A minibinder against a DAGKc domain-containing protein from Alphaproteobacteria

The binder covered a patch of this DAGKc domain-containing protein made of strands, loops and a little helix, where hydrophobic side chains lay among glutamates and histidines. It was a 91-residue minibinder, and each round made changes to the running best. All structures and effects on binding were computed, not measured.

Target sequence: MIAPSVLDEILVFVNAQGGSADVVPKLREQWASIHFTHCFEDELCLEKPVREGDTANVYVVDGSEHCMKITSDPDFATGVLIAELSE

Starting binder: HRLVSFEEFKRKVKENFEIAKGDLNVEISDESIRLIYEDVRKIFEEGDNVTLIEDELPGFIILIQIRNGFVIAKIVRIKDGHSISFPLTEN

Predicted structure:
Amino acid sequence: MIAPSVLDEILVFVNAQGGSADVVPKLREQWASIHFTHCFEDELCLEKPVREGDTANVYVVDGSEHCMKITSDPDFATGVLIAELSE
Amino acid sequence: HRLVSFEEFKRKVKENFEIAKGDLNVEISDESIRLIYEDVRKIFEEGDNVTLIEDELPGFIILIQIRNGFVIAKIVRIKDGHSISFPLTEN
Repeated sequence: MIAPSVLDEILVFVNAQGGSADVVPKLREQWASIHFTHCFEDELCLEKPVREGDTANVYVVDGSEHCMKITSDPDFATGVLIAELSE
Repeated sequence: HRLVSFEEFKRKVKENFEIAKGDLNVEISDESIRLIYEDVRKIFEEGDNVTLIEDELPGFIILIQIRNGFVIAKIVRIKDGHSISFPLTEN
């Protein structure tokens, strides 16, 4: 479960830092209990982000330590996927 | 559409990982390939979804995208996003 206020804070942080892959280590420093990963937005198909940002969209994922399914429900989320927007 | 056999999956992963890794000196084990395939089979049975597989290939993620019975795998090198996509379904 990831609170909506935490998703808002993550969005603000990502907008400030940029949506490239190097934001993930910075996010892990700030929210050590959340599993963060990165991909490019155009690698995803038909999934809806929970937050839309300036340079990246934010998705939530649920699952085990090595299999993370994208979900639309933060209540079951264990992690966050930062999907970098292309120009 | 049907999911490729394990032998075909192994061949595709070995070929495409060589491209995805670029000049990195890393190898993928047969055991890792087998575990990923078992995950892919389960993911395929769940219907349309997008699933990330992490920590089976240190330094890489694998995106499994399932839509309307088609399965596309993508191996993504985390450090810079260098990637390759390949299908896992056949007619």

At the start, the binder's first strand paired with the target, backbone to backbone: V50 with target I70, L52 with target M68, and E54 with target H66. Its second helix lay against target H66, C67 and K69, while its second and third strands reached target E43, C45 and E47.

The first round made Q65V and K74R, and the predicted effect on binding was neutral. Valine in the second strand gave up the glutamine's hydrogen bond to the backbone of target E43. Arginine in the third kept the salt bridge to that glutamate and leaned on target F40. The binder shifted, with gains and losses apparently cancelling, and the starting design stayed.

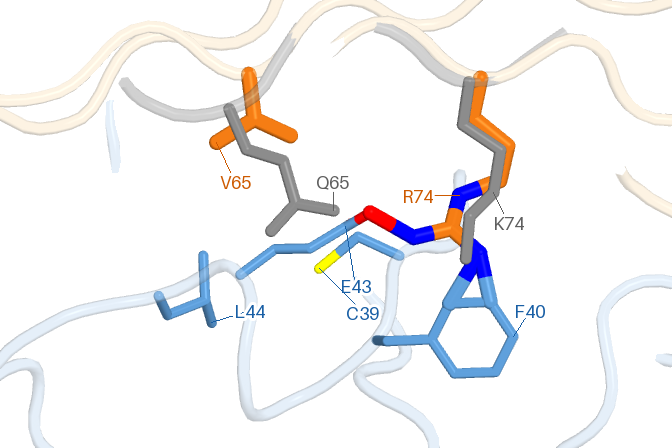
K74R and Q65V near target F40, E43 and L44, with the old binder laid onto the new pose, old side chains gray, new ones orange and target residues blue. Here and below, any dashes link polar atoms that lie close in one sampled model; the discussion ignores those that don't recur across predictions.

The D39V and E54L variant was predicted to bind far less strongly than the running best. Binder D39, in the second helix, had hydrogen-bonded to target H66, and binder E54 to target H35 and T37. Hydrophobic side chains cannot make those bonds, a plausible cause, although the variant could not be placed reliably on the target.

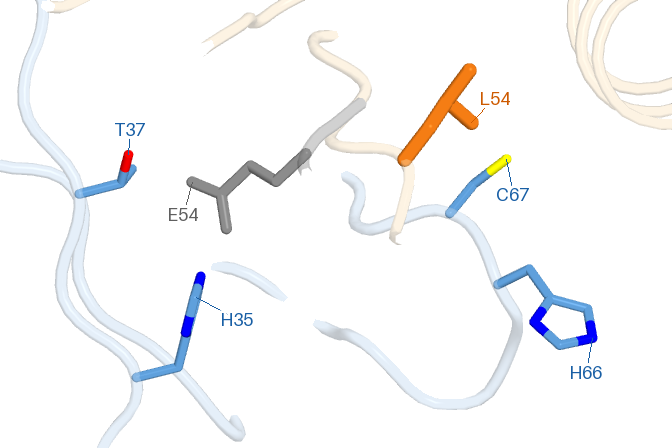
E54L beside target H35, T37, H66 and C67.

With E46Q and L52S, recognition of the target was expected to deteriorate. Binder E46, on the helix, had formed a salt bridge with target K69, and binder L52 had rested against target I70 and L81. No dependable pose emerged, so the lost charge, the lost hydrophobic bulk or both could have been responsible.

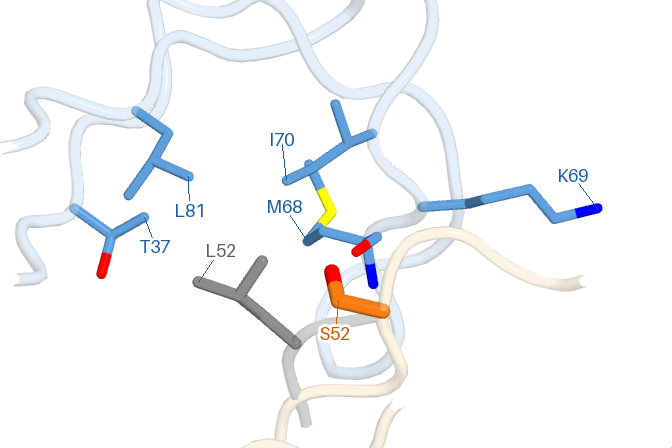
L52S, laid onto the earlier design's pose, near target M68, I70 and L81.

The V50W and D55R variant was predicted to bind less avidly than the running best. Binder V50 had fitted against target E47 and I70, while loop residue D55 only grazed target E65. Tryptophan may have been too large for the paired strand, but the binder's placement was too uncertain to tell.

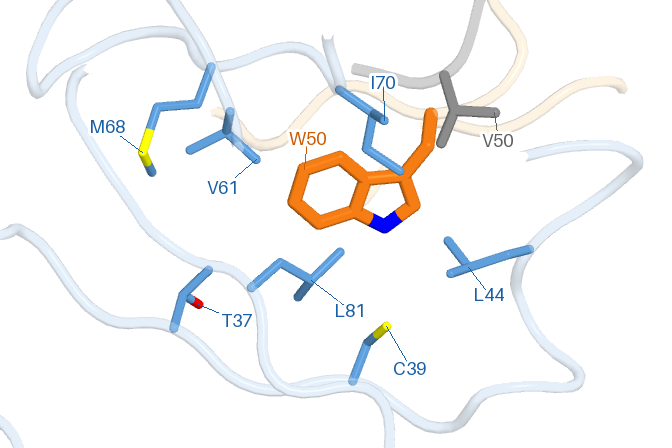
V50W among target L44, M68, I70 and L81.

L52F with I53K, both in the first strand, was computed to be unfavorable for binding. Phenylalanine enlarged the side chain that had faced target I70 and L81, and lysine put a charge where isoleucine had brushed target H66 and C67. Either might have disturbed strand pairing; there was no trustworthy complex to inspect.

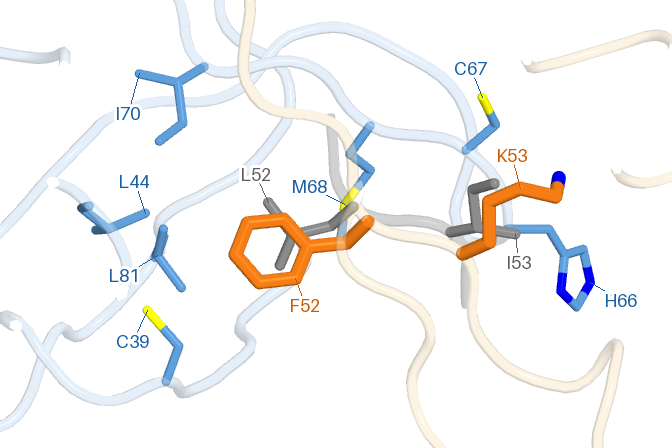
L52F and I53K near target H66, C67, I70 and L81.

What E46L and L52E did to predicted binding was weaken it greatly. The binder lost the charge that had paired with target K69, and it found no convincing pose. Burying a carboxylate against target I70 and L81 would be costly, which may explain why this pair fared worse than the one containing serine.

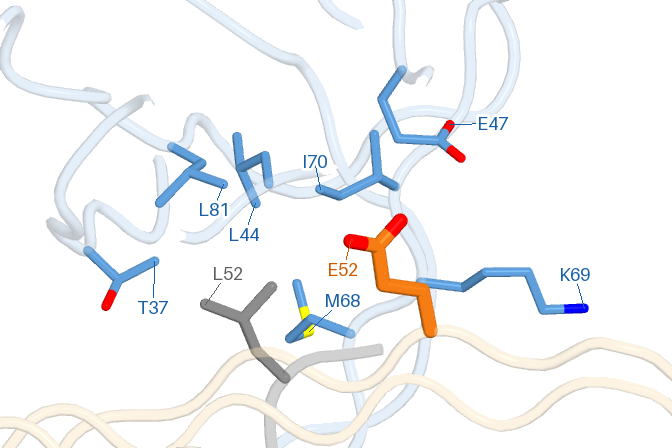
L52E, laid onto the earlier design's pose, near target M68, I70 and L81.

The computed effect of T51L and I61P, judged against the running best, was neutral. Binder T51 had lain against target C67 and K69. As the pose shifted, L51 took over from binder V50 the backbone bond and packing with target I70, suggesting that the strand had slid by a residue. Proline in the second strand only skimmed target H38. Neither change was kept.

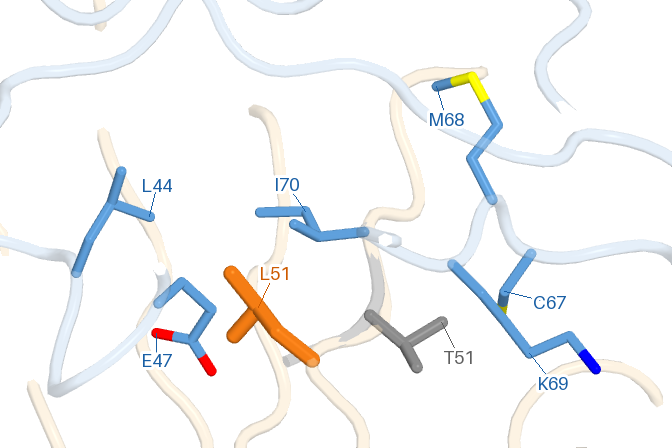
T51L beside target C67, K69 and I70.

When Q65V was assessed with K74A, the variant was predicted to bind less strongly than the running best. Both original side chains had engaged target E43, and without them no reliable pose was found. Since Q65V had been tolerated alongside K74R, the difference lay at binder position 74, probably in having a long, positive side chain to meet that glutamate.

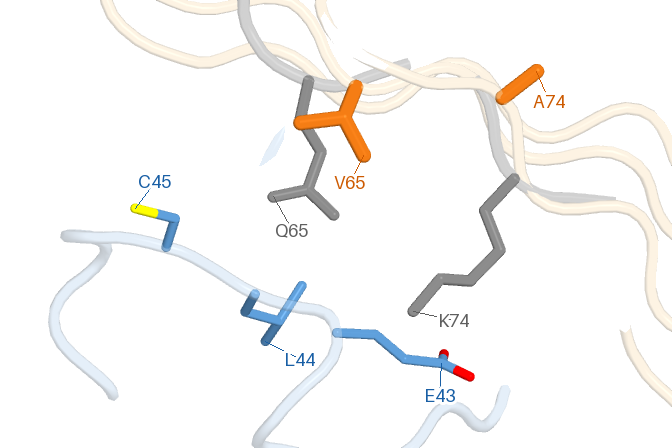
Q65V and K74A, laid onto the earlier design's pose, near target E43, L44 and C45.

Once D39A and V50L were made, modelled recognition deteriorated sharply. Alanine could not reproduce the aspartate's hydrogen bond to target H66, and leucine altered the shape presented to target E47 and I70. The pose was unresolved, though this second large loss involving binder D39 hinted that its polar group mattered.

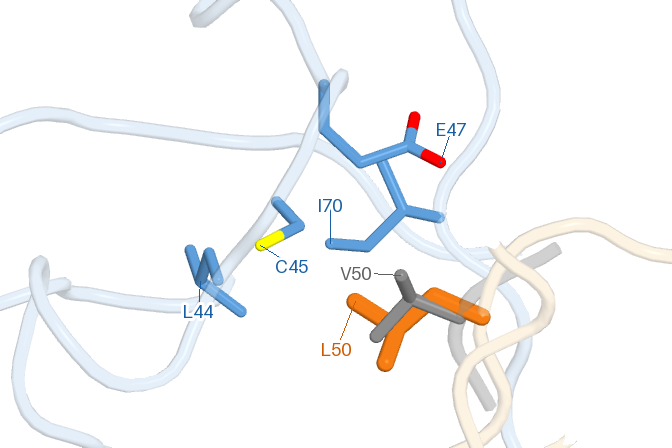
V50L near target L44, C45, E47 and I70.

The S32T and V76I variant was likely, by prediction, to bind more avidly than the running best. Binder position 32, in the helix, had no lasting contact before or after. In the third strand, the larger isoleucine settled against target E43, which valine had scarcely reached. Binder E54 gained a hydrogen bond involving the backbone with target H66, while binder K74 lost its salt bridge. Closer packing was a plausible explanation, though V76I was not tried alone. Both changes were carried forward.

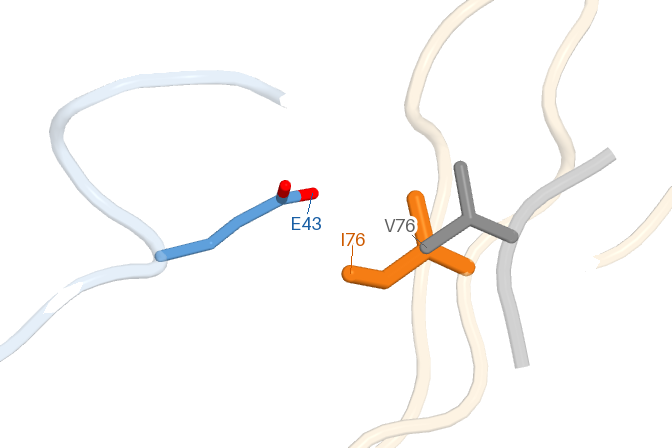
V76I beside target E43.

Q65H with P87N was predicted to be highly favorable for binding. Binder Q65 had by now been hydrogen-bonding to the backbones of target E43 and C45, and histidine kept only the former bond. Binder position 87, in the fourth strand, made no steady contact either way. Those local contacts did not explain the gain, but the whole binder moved. Its L35 and I36 met target H66 and C67, its E46 left target K69, and its I53 now paired with target M68 in place of L52. The new register may have fitted better, though a similar shift with T51L and I61P had been neutral. This became the running best.

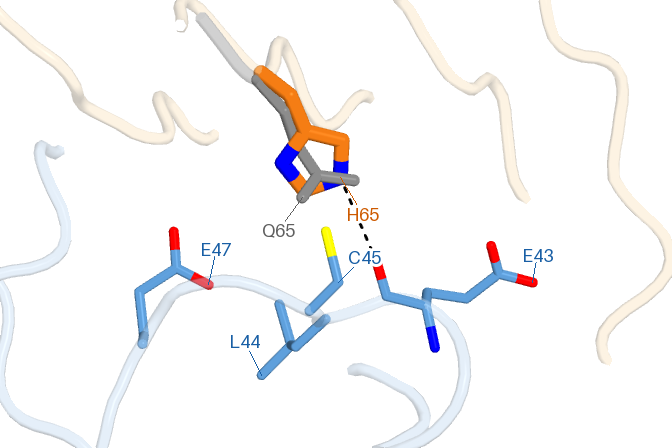
Q65H near target E43, L44, C45 and E47.

What I43H and I53V did to computed binding was strengthen it. On the helix, I43 had hardly reached target K69, whereas histidine lay against target E65 and hydrogen-bonded to it. Valine kept the strand's backbone bond to target M68 and its packing with target M68 and I70, losing target L81. The new polar partner for the glutamate seemed the likelier contributor, and both changes were kept.

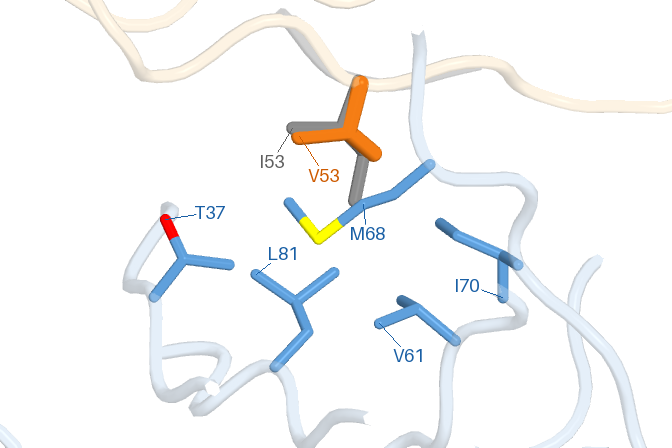
I53V among target M68, I70 and L81.

The predicted effect of D39Y and I78A was a large reduction in binding. Binder D39 had hydrogen-bonded to the backbone of target H66 and C67; tyrosine merely rested on the cysteine. Alanine in the binder's loop lost faint contacts with target A21, H38 and F40. The binder slipped toward its starting contacts, and its K42 lost a salt bridge to target E65, suggesting that the aspartate helped hold the newer pose.

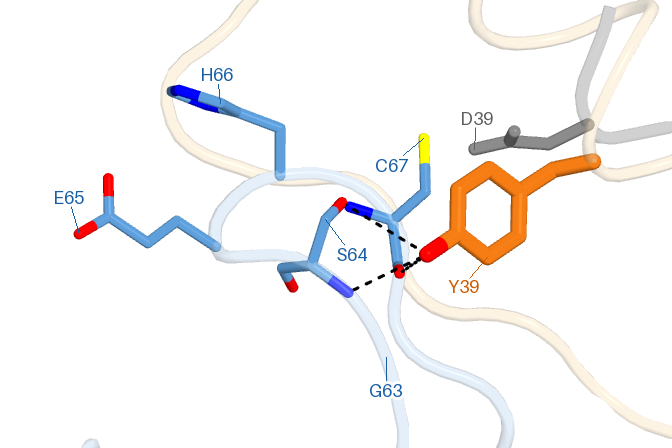
D39Y beside target E65, H66 and C67.

Assessed next, the L35K and R67K variant was predicted to bind about as strongly as the running best. Binder K35 lay against target H66 as leucine had, presumably using its aliphatic stem. Binder K67 stayed against target L46 but lacked arginine's salt bridge to target E47. New contacts from binder T51 and H65 may have compensated. The changes were not carried forward.

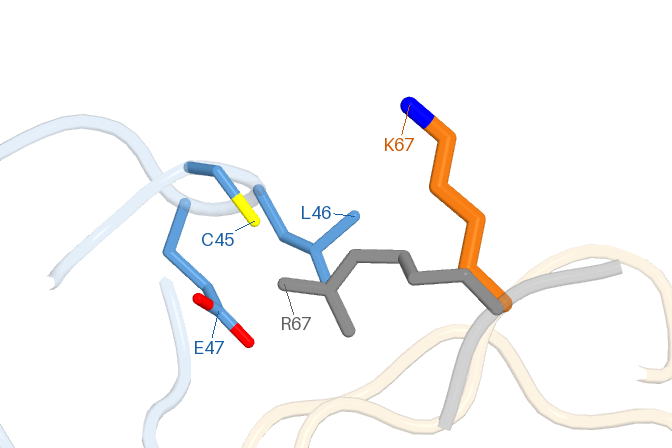
R67K near target C45, L46 and E47.

With D39K and V50Q, recognition was expected to deteriorate. Glutamine kept valine's contact with target K69. Lysine might have seemed a good partner for target E65, which sat close to the like-charged aspartate, yet it formed no salt bridge and lost the hydrogen bond to the backbone of target C67. Binder K42 and H43 also let go of target E65. A short hydrogen-bond acceptor apparently suited this loop better than an opposite charge.

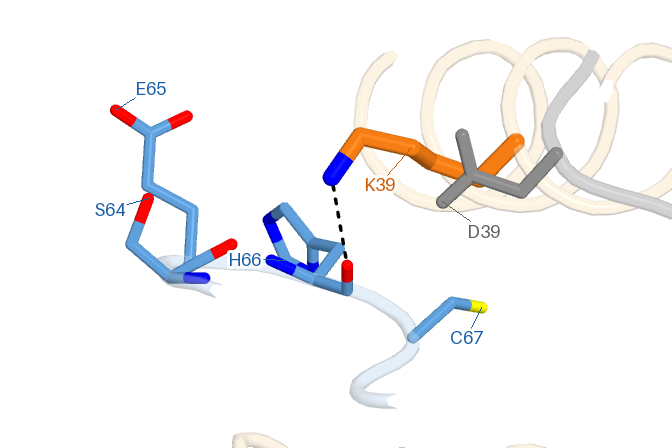
D39K beside target E65, H66 and C67.

The D55R and E56R variant was predicted to bind far less avidly than the running best. In the loop after the first strand, D55 had hydrogen-bonded to target H35 and T37; arginine touched both but bonded to neither. Binder R56 gained a bond to the backbone of target H66, while binder I76 lost target F40 and binder S83 lost its bond to target E43. The lost bonds and the double charge reversal could both have contributed.

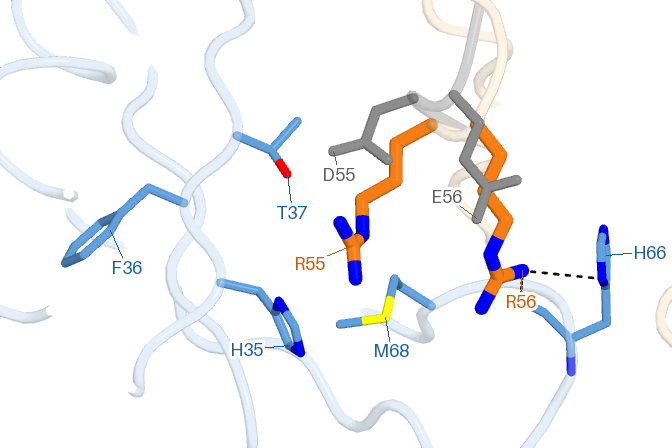
D55R and E56R near target H35, T37, H66 and M68.

The best design overall carried S32T, I43H, I53V, Q65H, V76I and P87N, and was predicted to bind far better than the start, with a confidently modelled interface.

Final binder: HRLVSFEEFKRKVKENFEIAKGDLNVEISDETIRLIYEDVRKHFEEGDNVTLVEDELPGFIILIHIRNGFVIAKIIRIKDGHSISFNLTEN

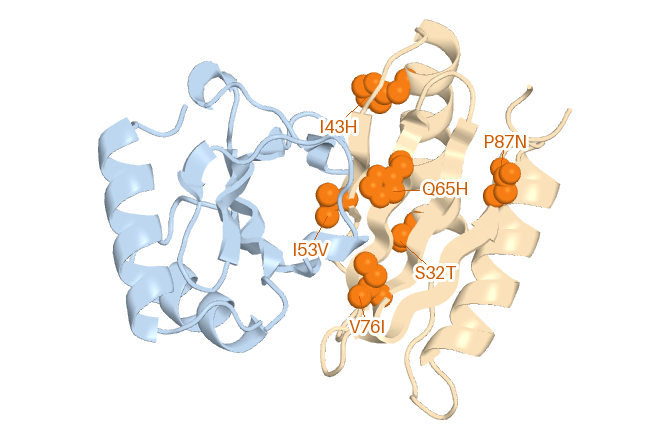
The whole final complex, with the target pale blue, the binder pale orange and side chains that differ from the start as orange spheres.

The predictions favored a binder that paired a strand with target M68 and I70, using compact, β-branched T51 and V53, with L52 between them against target C67 and K69. On the binder's helix they favored aspartate at 39 for the backbone of target H66 and C67, with K42 and H43 meeting target E65, and in the following loop region, aspartate at 55 for target H35 and T37. Around target E43 they favored hydrogen bonds from binder H65 and S83, hydrophobic packing from L63 and I76, and a positive side chain at 74. Because changes came in pairs, the cautions are tentative: avoid replacing binder D39 or L52, enlarging V50, trimming K74 to alanine, or turning the acidic pair at 55 and 56 into arginines.